A binder for this bacterial THAP4-like heme-binding beta-barrel domain had to settle against beta strands on which greasy side chains lay among polar and charged ones. The chemical problem was to cover that mixed surface without stranding groups that need water or a partner.

The target sequence was: MAHTFLLEPGRWAMQGNWLERNGMPISVKGMTLVAWNRDNWFTMATKLIFPGSDRSEISLQYKGRLHEGERQYTFLLQHNILGQVEGEGWIGLDTIVQRYWVIGDRQRRSGFETLHRISEDRYYLSSGILAGHFLTNTMEVSLERQST

The starting 70-residue minibinder was: NSSDDDFDSQEYLQNLINAFRQMVKDEGDEDTRELLEDMEEVKRRSPGMSLFEAVDRLLRLWDEWEARRQ

Predicted structure:
């Protein structure tokens, strides 16, 4: 079964938990929109909100490229909290795994995400952000493909 | 001081609008035409706002349109 997330245009609802070193898990909801352009370029926009919290929303804007016949892609990401970010991703059999790092960042922040395909319309995402050698937060969410 | 202008905001917004346009390509009603026109207006006004704000407006327009069609 081929991947549907990222590799096809689509809109995905996100629901799950944001976890920090201390405290209770924080509920998170979101949406990701994936669009494909000419010449193997993709545009992806993610918005995350924290219902019942005064925590600021997170907005991610990706522009990336996947060459025909390859399982590796690269991307630029504008992250409203982290700033300008670059990264790469690997398209596995049942997973998509990506790493990214903040450009010119004195705190040496970076991150990773793993998406695991559950079905054609459902993925599970696990991610983490690091400052230097230490995790500062993780997130675990389900993604569900939305019909138009 | 934007030496790192690799990220074309207008192209990015147009790509998102095109994705929404494809999602509604078989809808011929006036509300759908207004949705797409409003999204193009957001793109036209976007030089006066951050890209984050512009994307939020597109997503909000879609959510409102979707809610009206229930």
């Amino acid at each position: 079964m081929a991947h549907t997330f990222l590799l096809e245009p689509g809109r995905w609802a996100m629901q799950g938990n944001w976890l920090e070193r201390n405290g209770m898990p924080i509920s998170v909801k979101g949406m990701t929109l994936v669009a494909w352009n000419r010449d193997n370029w993709f545009t992806m926009a993610t918005k995350l909100i924290f219902p019942g919290s005064d925590r600021s929303e997170i907005s991610l804007q990706y522009k990336g490229r996947l060459h025909e016949g390859e399982r590796q892609y690269t991307f630029l990401l504008q992250h409203n909290i982290l700033g300008q970010v670059e990264g790469e991703g690997w398209i596995g059999l049942d997973t998509i795994v990506q790493r990214y790092w903040v450009i010119g960042d004195r705190q040496r922040r970076s991150g990773f995400e793993t998406l695991h395909r559950i079905s054609e319309d459902r993925y599970y995402l696990s991610s983490g952000i690091l400052a230097g050698h230490f995790l500062t937060n993780t997130m675990e969410v389900s993604l569900e493909r939305q019909s138009t | 001081n934007s030496s790192d202008d690799d990220f074309d905001s207008q192209e990015y917004l147009q790509n998102l609008i095109n994705a929404f346009r494809q999602m509604v390509k078989d809808e011929g009603d006036e509300d759908t035409r207004e949705l797409l026109e409003d999204m193009e207006e957001v793109k036209r006004r976007s030089p006066g706002m951050s890209l984050f704000e512009a994307v939020d407006r597109l997503l909000r327009l879609w959510d409102e349109w979707e809610a009206r069609r229930q």

All structures and outcomes here came from modelling, so each statement about binding is a prediction and not a measurement. Every substitution was in the binder, and each mutant was compared with the baseline, meaning the best design up to that point.

Met23Thr+Trp62Glu scored far below the starting design, and no reliable bound arrangement emerged. Met23 in helix 1 had touched the target's Gly10 and Thr148, while Trp62 in helix 3 had rested on its Arg11. Glutamate could in principle pair with arginine, but both substitutions removed nonpolar surface from the same edge of the site.

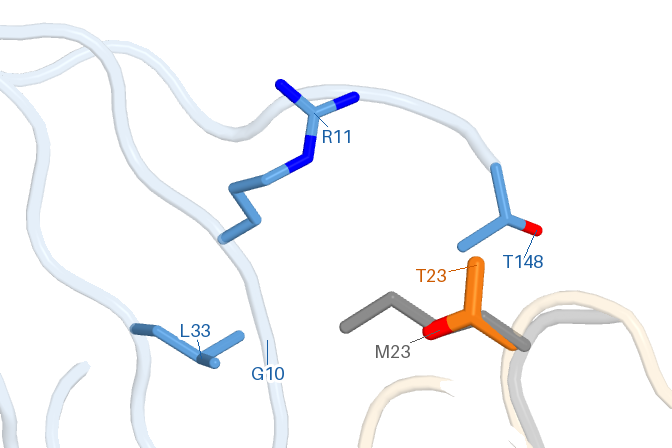
Met23Thr, overlaid on the earlier pose near the target's Gly10, Arg11 and Thr148, with the old side chain gray, the new one orange and target residues blue. Dashes in these pictures mark polar contacts in a single prediction; the text goes by what most predictions agree on, which may be fewer bonds.

Tyr12Phe+Asn15Ala was predicted to bind far more tightly and became the baseline. Both helix 1 positions gave up a hydrogen bond, Tyr12 to the target's Met44 backbone and Asn15 to its Thr43. Phe12 still lay against Thr43 and Gln61, and Ala15 against Thr43. Perhaps those bonds had not repaid the cost of taking polar groups out of water, though neither substitution could be credited alone.

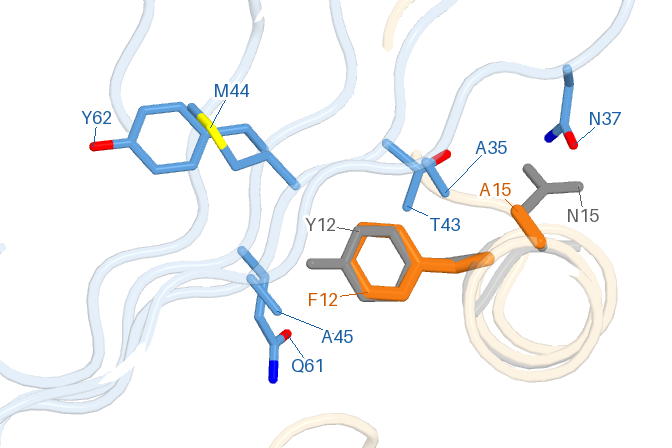
Tyr12Phe+Asn15Ala beside the target's Thr43, Met44 and Gln61.

Phe7Tyr+Leu51Met was far inferior by the score and could not be placed with confidence. Phe7, in the binder's N-terminal loop, had nestled among the target's Gln61, Tyr62, Lys63, Leu76 and Gln78. Leu51 in helix 3 had touched Gln61 and hydrogen bonded to it through the backbone. An added hydroxyl may have crowded the first site, or flexible methionine may have loosened the second.

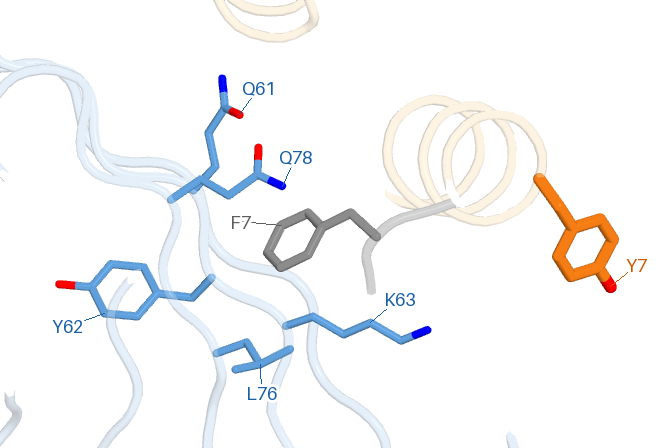
Phe7Tyr, overlaid on the earlier pose among the target's Gln61, Lys63, Leu76 and Gln78.

Asp5Asn+Phe7Met was expected to be a much weaker binder, also without a dependable pose. Asp5 had no persistent target contact in that baseline, so suspicion fell on position 7, where methionine kept the hydrophobicity but lacked the flat ring.

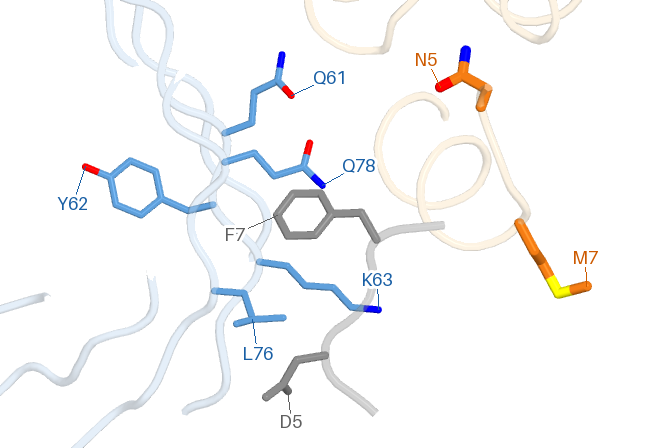
Asp5Asn+Phe7Met, overlaid on the earlier pose near the target's Gln61, Tyr62 and Leu76.

Ala15Gly+Phe20Tyr was predicted to destabilize the complex greatly, leaving the binding mode uncertain. Ala15 had touched the target's Thr43, and Phe20, further along helix 1, its Leu33. Glycine removed a methyl group and tends to weaken helices, while tyrosine added a hydroxyl near a nonpolar residue. This pair alone could not distinguish the two effects.

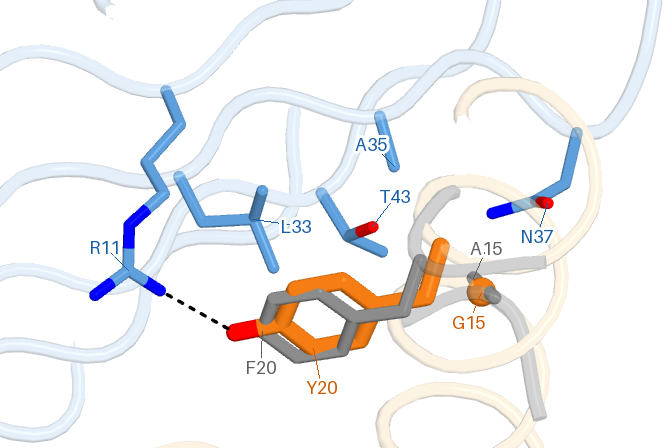
Ala15Gly+Phe20Tyr near the target's Thr43 and Leu33.

Asn1Tyr+Phe12Leu scored well below the baseline and gave no trustworthy complex. The binder's terminal Asn1 had made no lasting contact, so the likelier cause was the loss of the Phe12 ring from the target's Thr43 and Gln61.

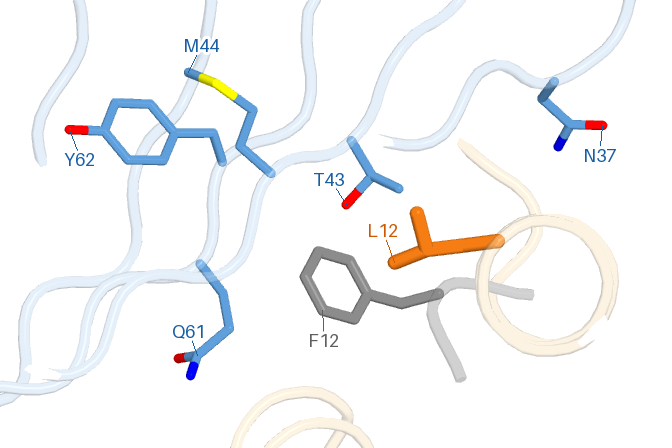
Phe12Leu beside the target's Thr43 and Gln61.

Leu59Phe, a single substitution in helix 3, was predicted to stabilize the complex and was carried forward. Leucine had reached only the target's Lys47 in that baseline, whereas phenylalanine also covered Met31, Leu33 and Ala45. The larger ring apparently filled an underused hydrophobic patch. The binder's Phe12 and Leu16 also reached Ala45, and its Glu11 gained a salt bridge to the target's Arg38.

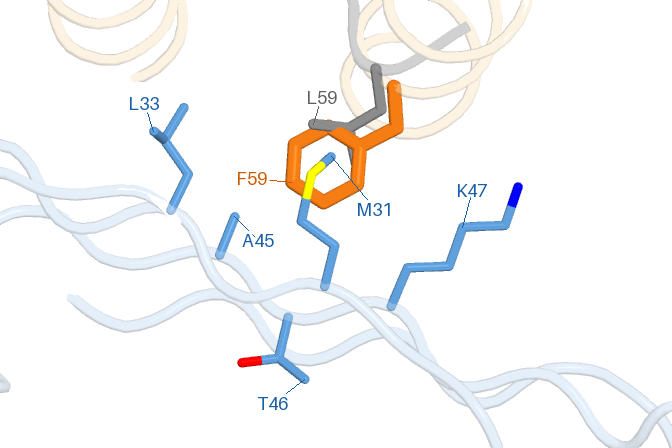
Leu59Phe among the target's Met31, Leu33, Ala45 and Lys47.

Phe20Tyr+Trp62Phe scored above that design, and both substitutions entered the baseline. The rings kept their target partners, Leu33 for position 20 and Arg11 for position 62, so their own contacts did not explain the gain. Elsewhere, the binder's Asn18 gained a hydrogen bond to Asn37, its Ala19 moved from Leu33 to Ala35, and its Leu16 left Ala45, suggesting that helix 1 had shifted. Since Tyr20 was tolerated here, Gly15 became the more plausible culprit in the earlier pairing.

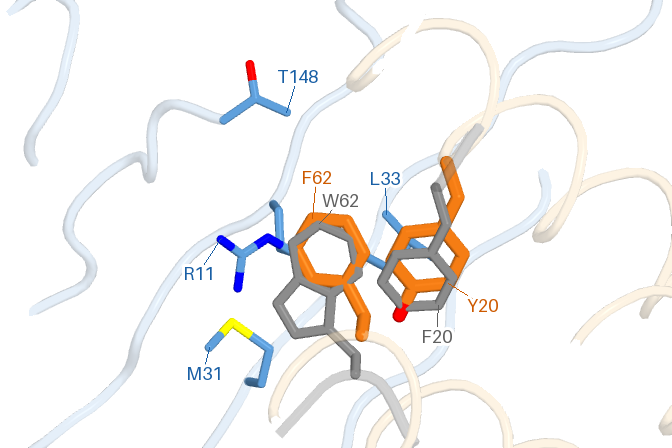
Phe20Tyr+Trp62Phe near the target's Leu33 and Arg11.

Phe59Tyr+Glu66Arg was predicted to bind far more weakly, with no credible pose. Tyrosine brought a hydroxyl to the hydrophobic patch that Phe59 had covered. Arginine replaced the helix 3 glutamate that had paired with the target's Arg11, exchanging attraction for likely repulsion. Either could have been enough.

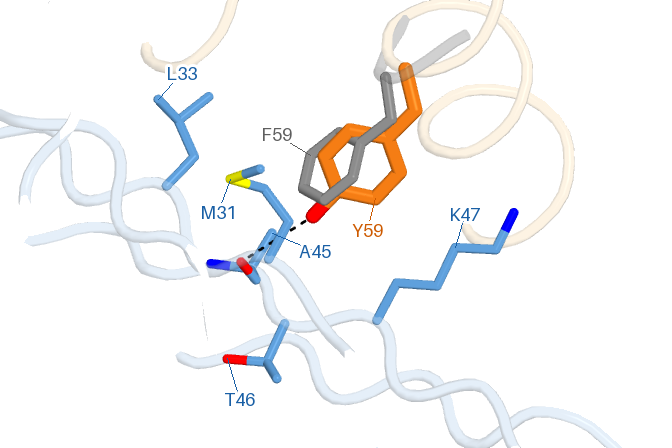
Phe59Tyr beside the target's Met31, Leu33, Ala45 and Lys47.

Phe7Arg+Phe12Tyr came out far inferior by the score. Arg7 held none of the contacts that the ring had made around the target's Leu76. Tyr12 hydrogen bonded to the backbone of the target's Met44 and Tyr62 but lost Ala45, and the binder's Asn18 let go of Asn37. The new hydrogen bonds evidently did not make up for the losses.

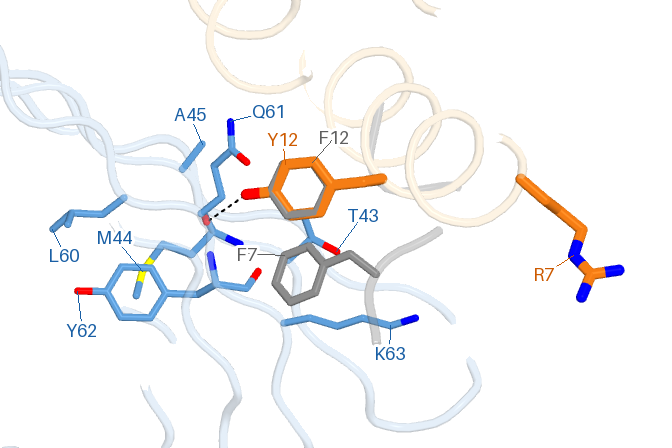
Phe7Arg+Phe12Tyr near the target's Met44, Gln61, Tyr62 and Lys63.

Ala15Leu+Glu66Asn was expected to be a far weaker binder. Ala15 had fitted against the target's Asn37 and Thr43, but leucine kept only Asn37, and the neighbouring Leu16 also lost Thr43, as though the added bulk had lifted the helix. Asn66 lost the salt bridge to Arg11, although the binder's Asp63 formed one instead.

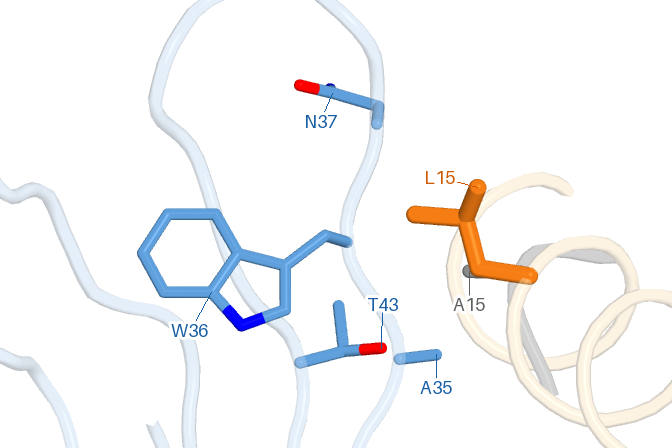
Ala15Leu beside the target's Asn37 and Thr43.

Met23Trp+Phe52His scored far below the baseline. Met23 had touched the target's Gly10, Arg11 and Leu33, with a backbone hydrogen bond to Thr148, while tryptophan merely rested against Thr148. In helix 3, Phe52 had spread across the target's Ser59, Gln61, Gln78, His79 and Asn80. Histidine hydrogen bonded to Ser59 and Gln61 but no longer reached Gln78 or His79, so both positions covered less of the target.

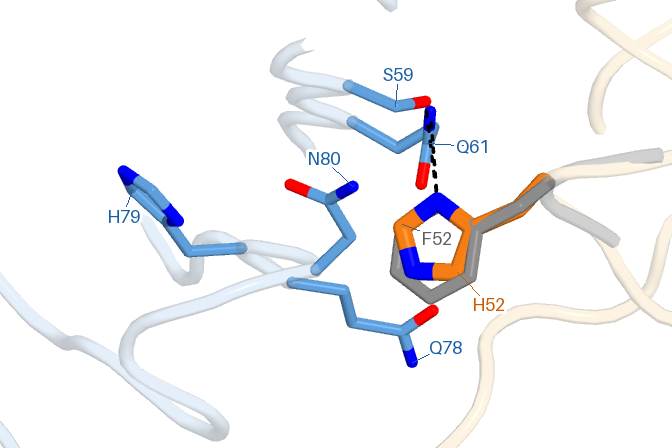
Phe52His among the target's Ser59, Gln61, Gln78, His79 and Asn80.

With Phe7Leu+Ala15Tyr, the complex was predicted to be strongly destabilized. Leu7 touched only the target's Lys63, and the binder's Glu11 lost its salt bridge to that lysine. Tyr15, like leucine before it, kept Asn37 but lost Thr43. The pair seemed to put too little side chain at one site and too much at the other.

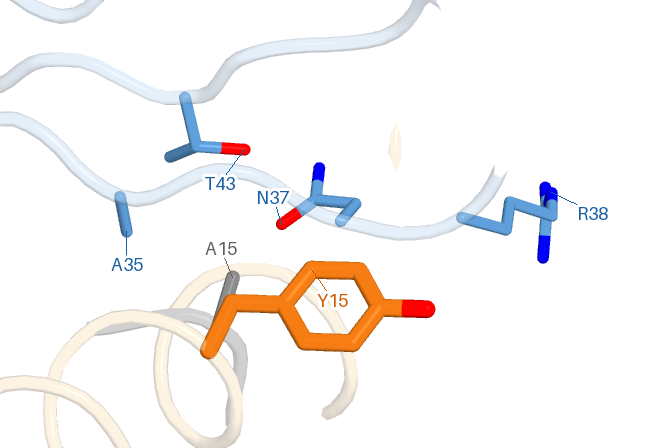
Ala15Tyr near the target's Asn37, Arg38 and Thr43.

Asn18Val+Phe52Asn was predicted to bind much more weakly. Valine could not make the hydrogen bond to the target's Asn37 and lost contact altogether. Asn52 hydrogen bonded to Ser59 and Gln61, as histidine had, but gave up all the ring's packing. Matching a polar patch with a polar side chain again appeared to be a poor trade.

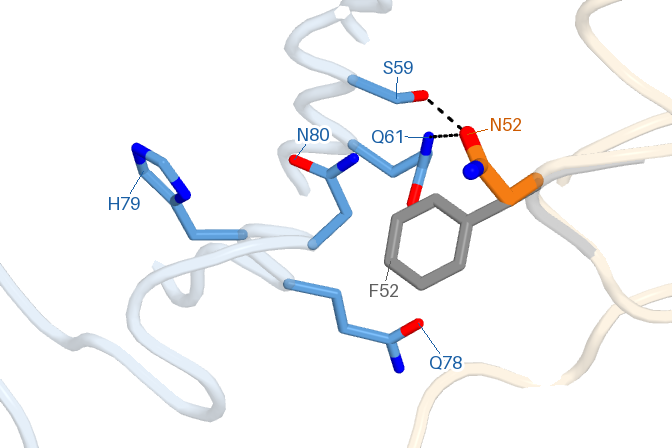
Phe52Asn beside the target's Ser59, Gln61 and Gln78.

Phe12Trp+Phe62Met scored well below the baseline. Trp12 kept the target's Thr43, Ala45 and Gln61 and added a hydrogen bond to the Tyr62 backbone, yet the adjacent Glu11 lost both salt bridges, possibly displaced by the larger ring. Met62 left the target's Arg11 for Leu33, removing an aromatic partner from the arginine.

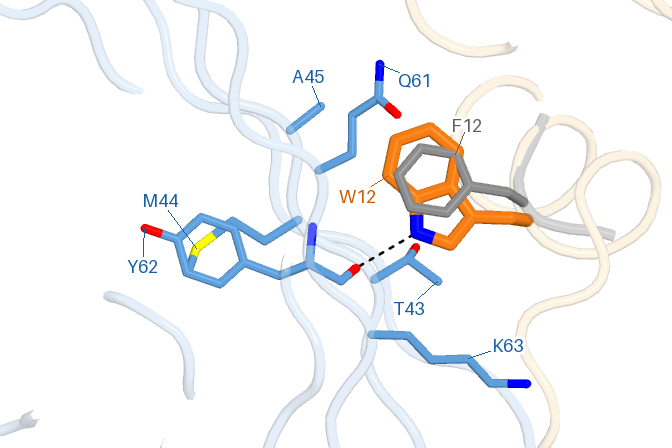
Phe12Trp near the target's Thr43, Ala45, Gln61 and Tyr62.

Leu16Gln+Phe59Met was far inferior by the score. Gln16 kept the target's Leu33 but lost Thr43, and it put an amide into a hydrophobic part of the interface. Met59 retained all the ring's partners and added Thr46, so its contacts did not explain the drop. The polarity of glutamine or the flexibility of methionine might have been responsible.

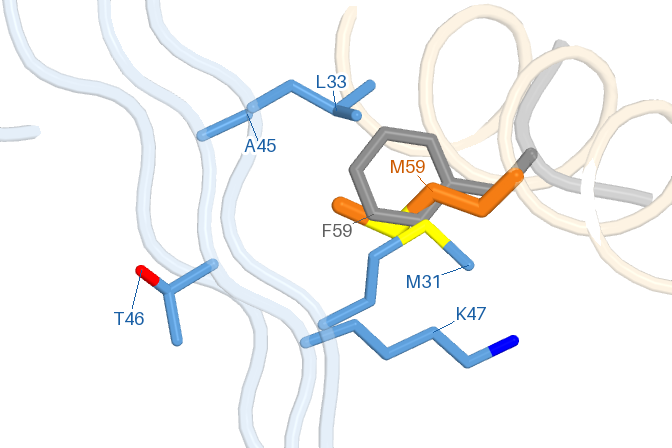
Phe59Met among the target's Met31, Leu33, Ala45, Thr46 and Lys47.

The best design overall carried Tyr12Phe+Asn15Ala+Phe20Tyr+Leu59Phe+Trp62Phe. It scored far above the start, and its interface was modelled with confidence.

Its sequence was: NSSDDDFDSQEFLQALINAYRQMVKDEGDEDTRELLEDMEEVKRRSPGMSLFEAVDRLFRLFDEWEARRQ

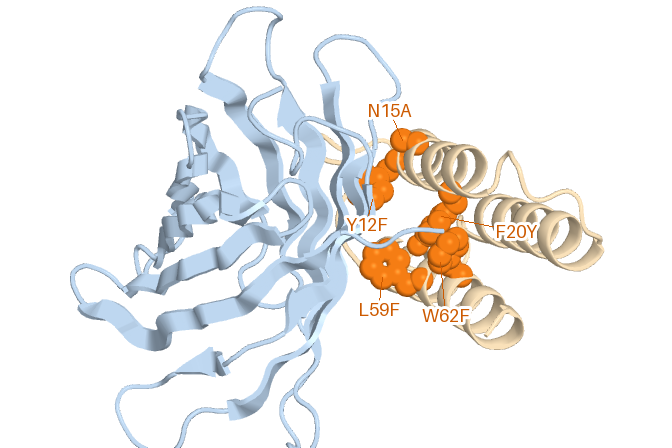
The final complex, with the target pale blue, the binder pale orange and side chains that differ from the start shown as orange spheres.

Overall, the predictions favored phenylalanine rings laid across the strands: binder position 7 by the target's Leu76, 12 by Thr43 and Gln61, 52 between Ser59 and Asn80, and 59 over Met31, Leu33 and Ala45. Only the preference at 59 was isolated by a single substitution, and the rest were inferred from pairs. The favored design also had a small alanine at 15, nonpolar chains at 16 and 23, and aromatics at 20 and 62. Polar contacts lay around these, with the binder's Glu11 paired to Arg38 and Lys63, Asp56 to Lys47, Glu66 to Arg11, and Asn18 to Asn37. The predictions argued against glycine or bulk at 15, a positive charge facing the target's Arg11, and giving up well-fitted phenylalanines for flexible chains or extra hydrogen bonds.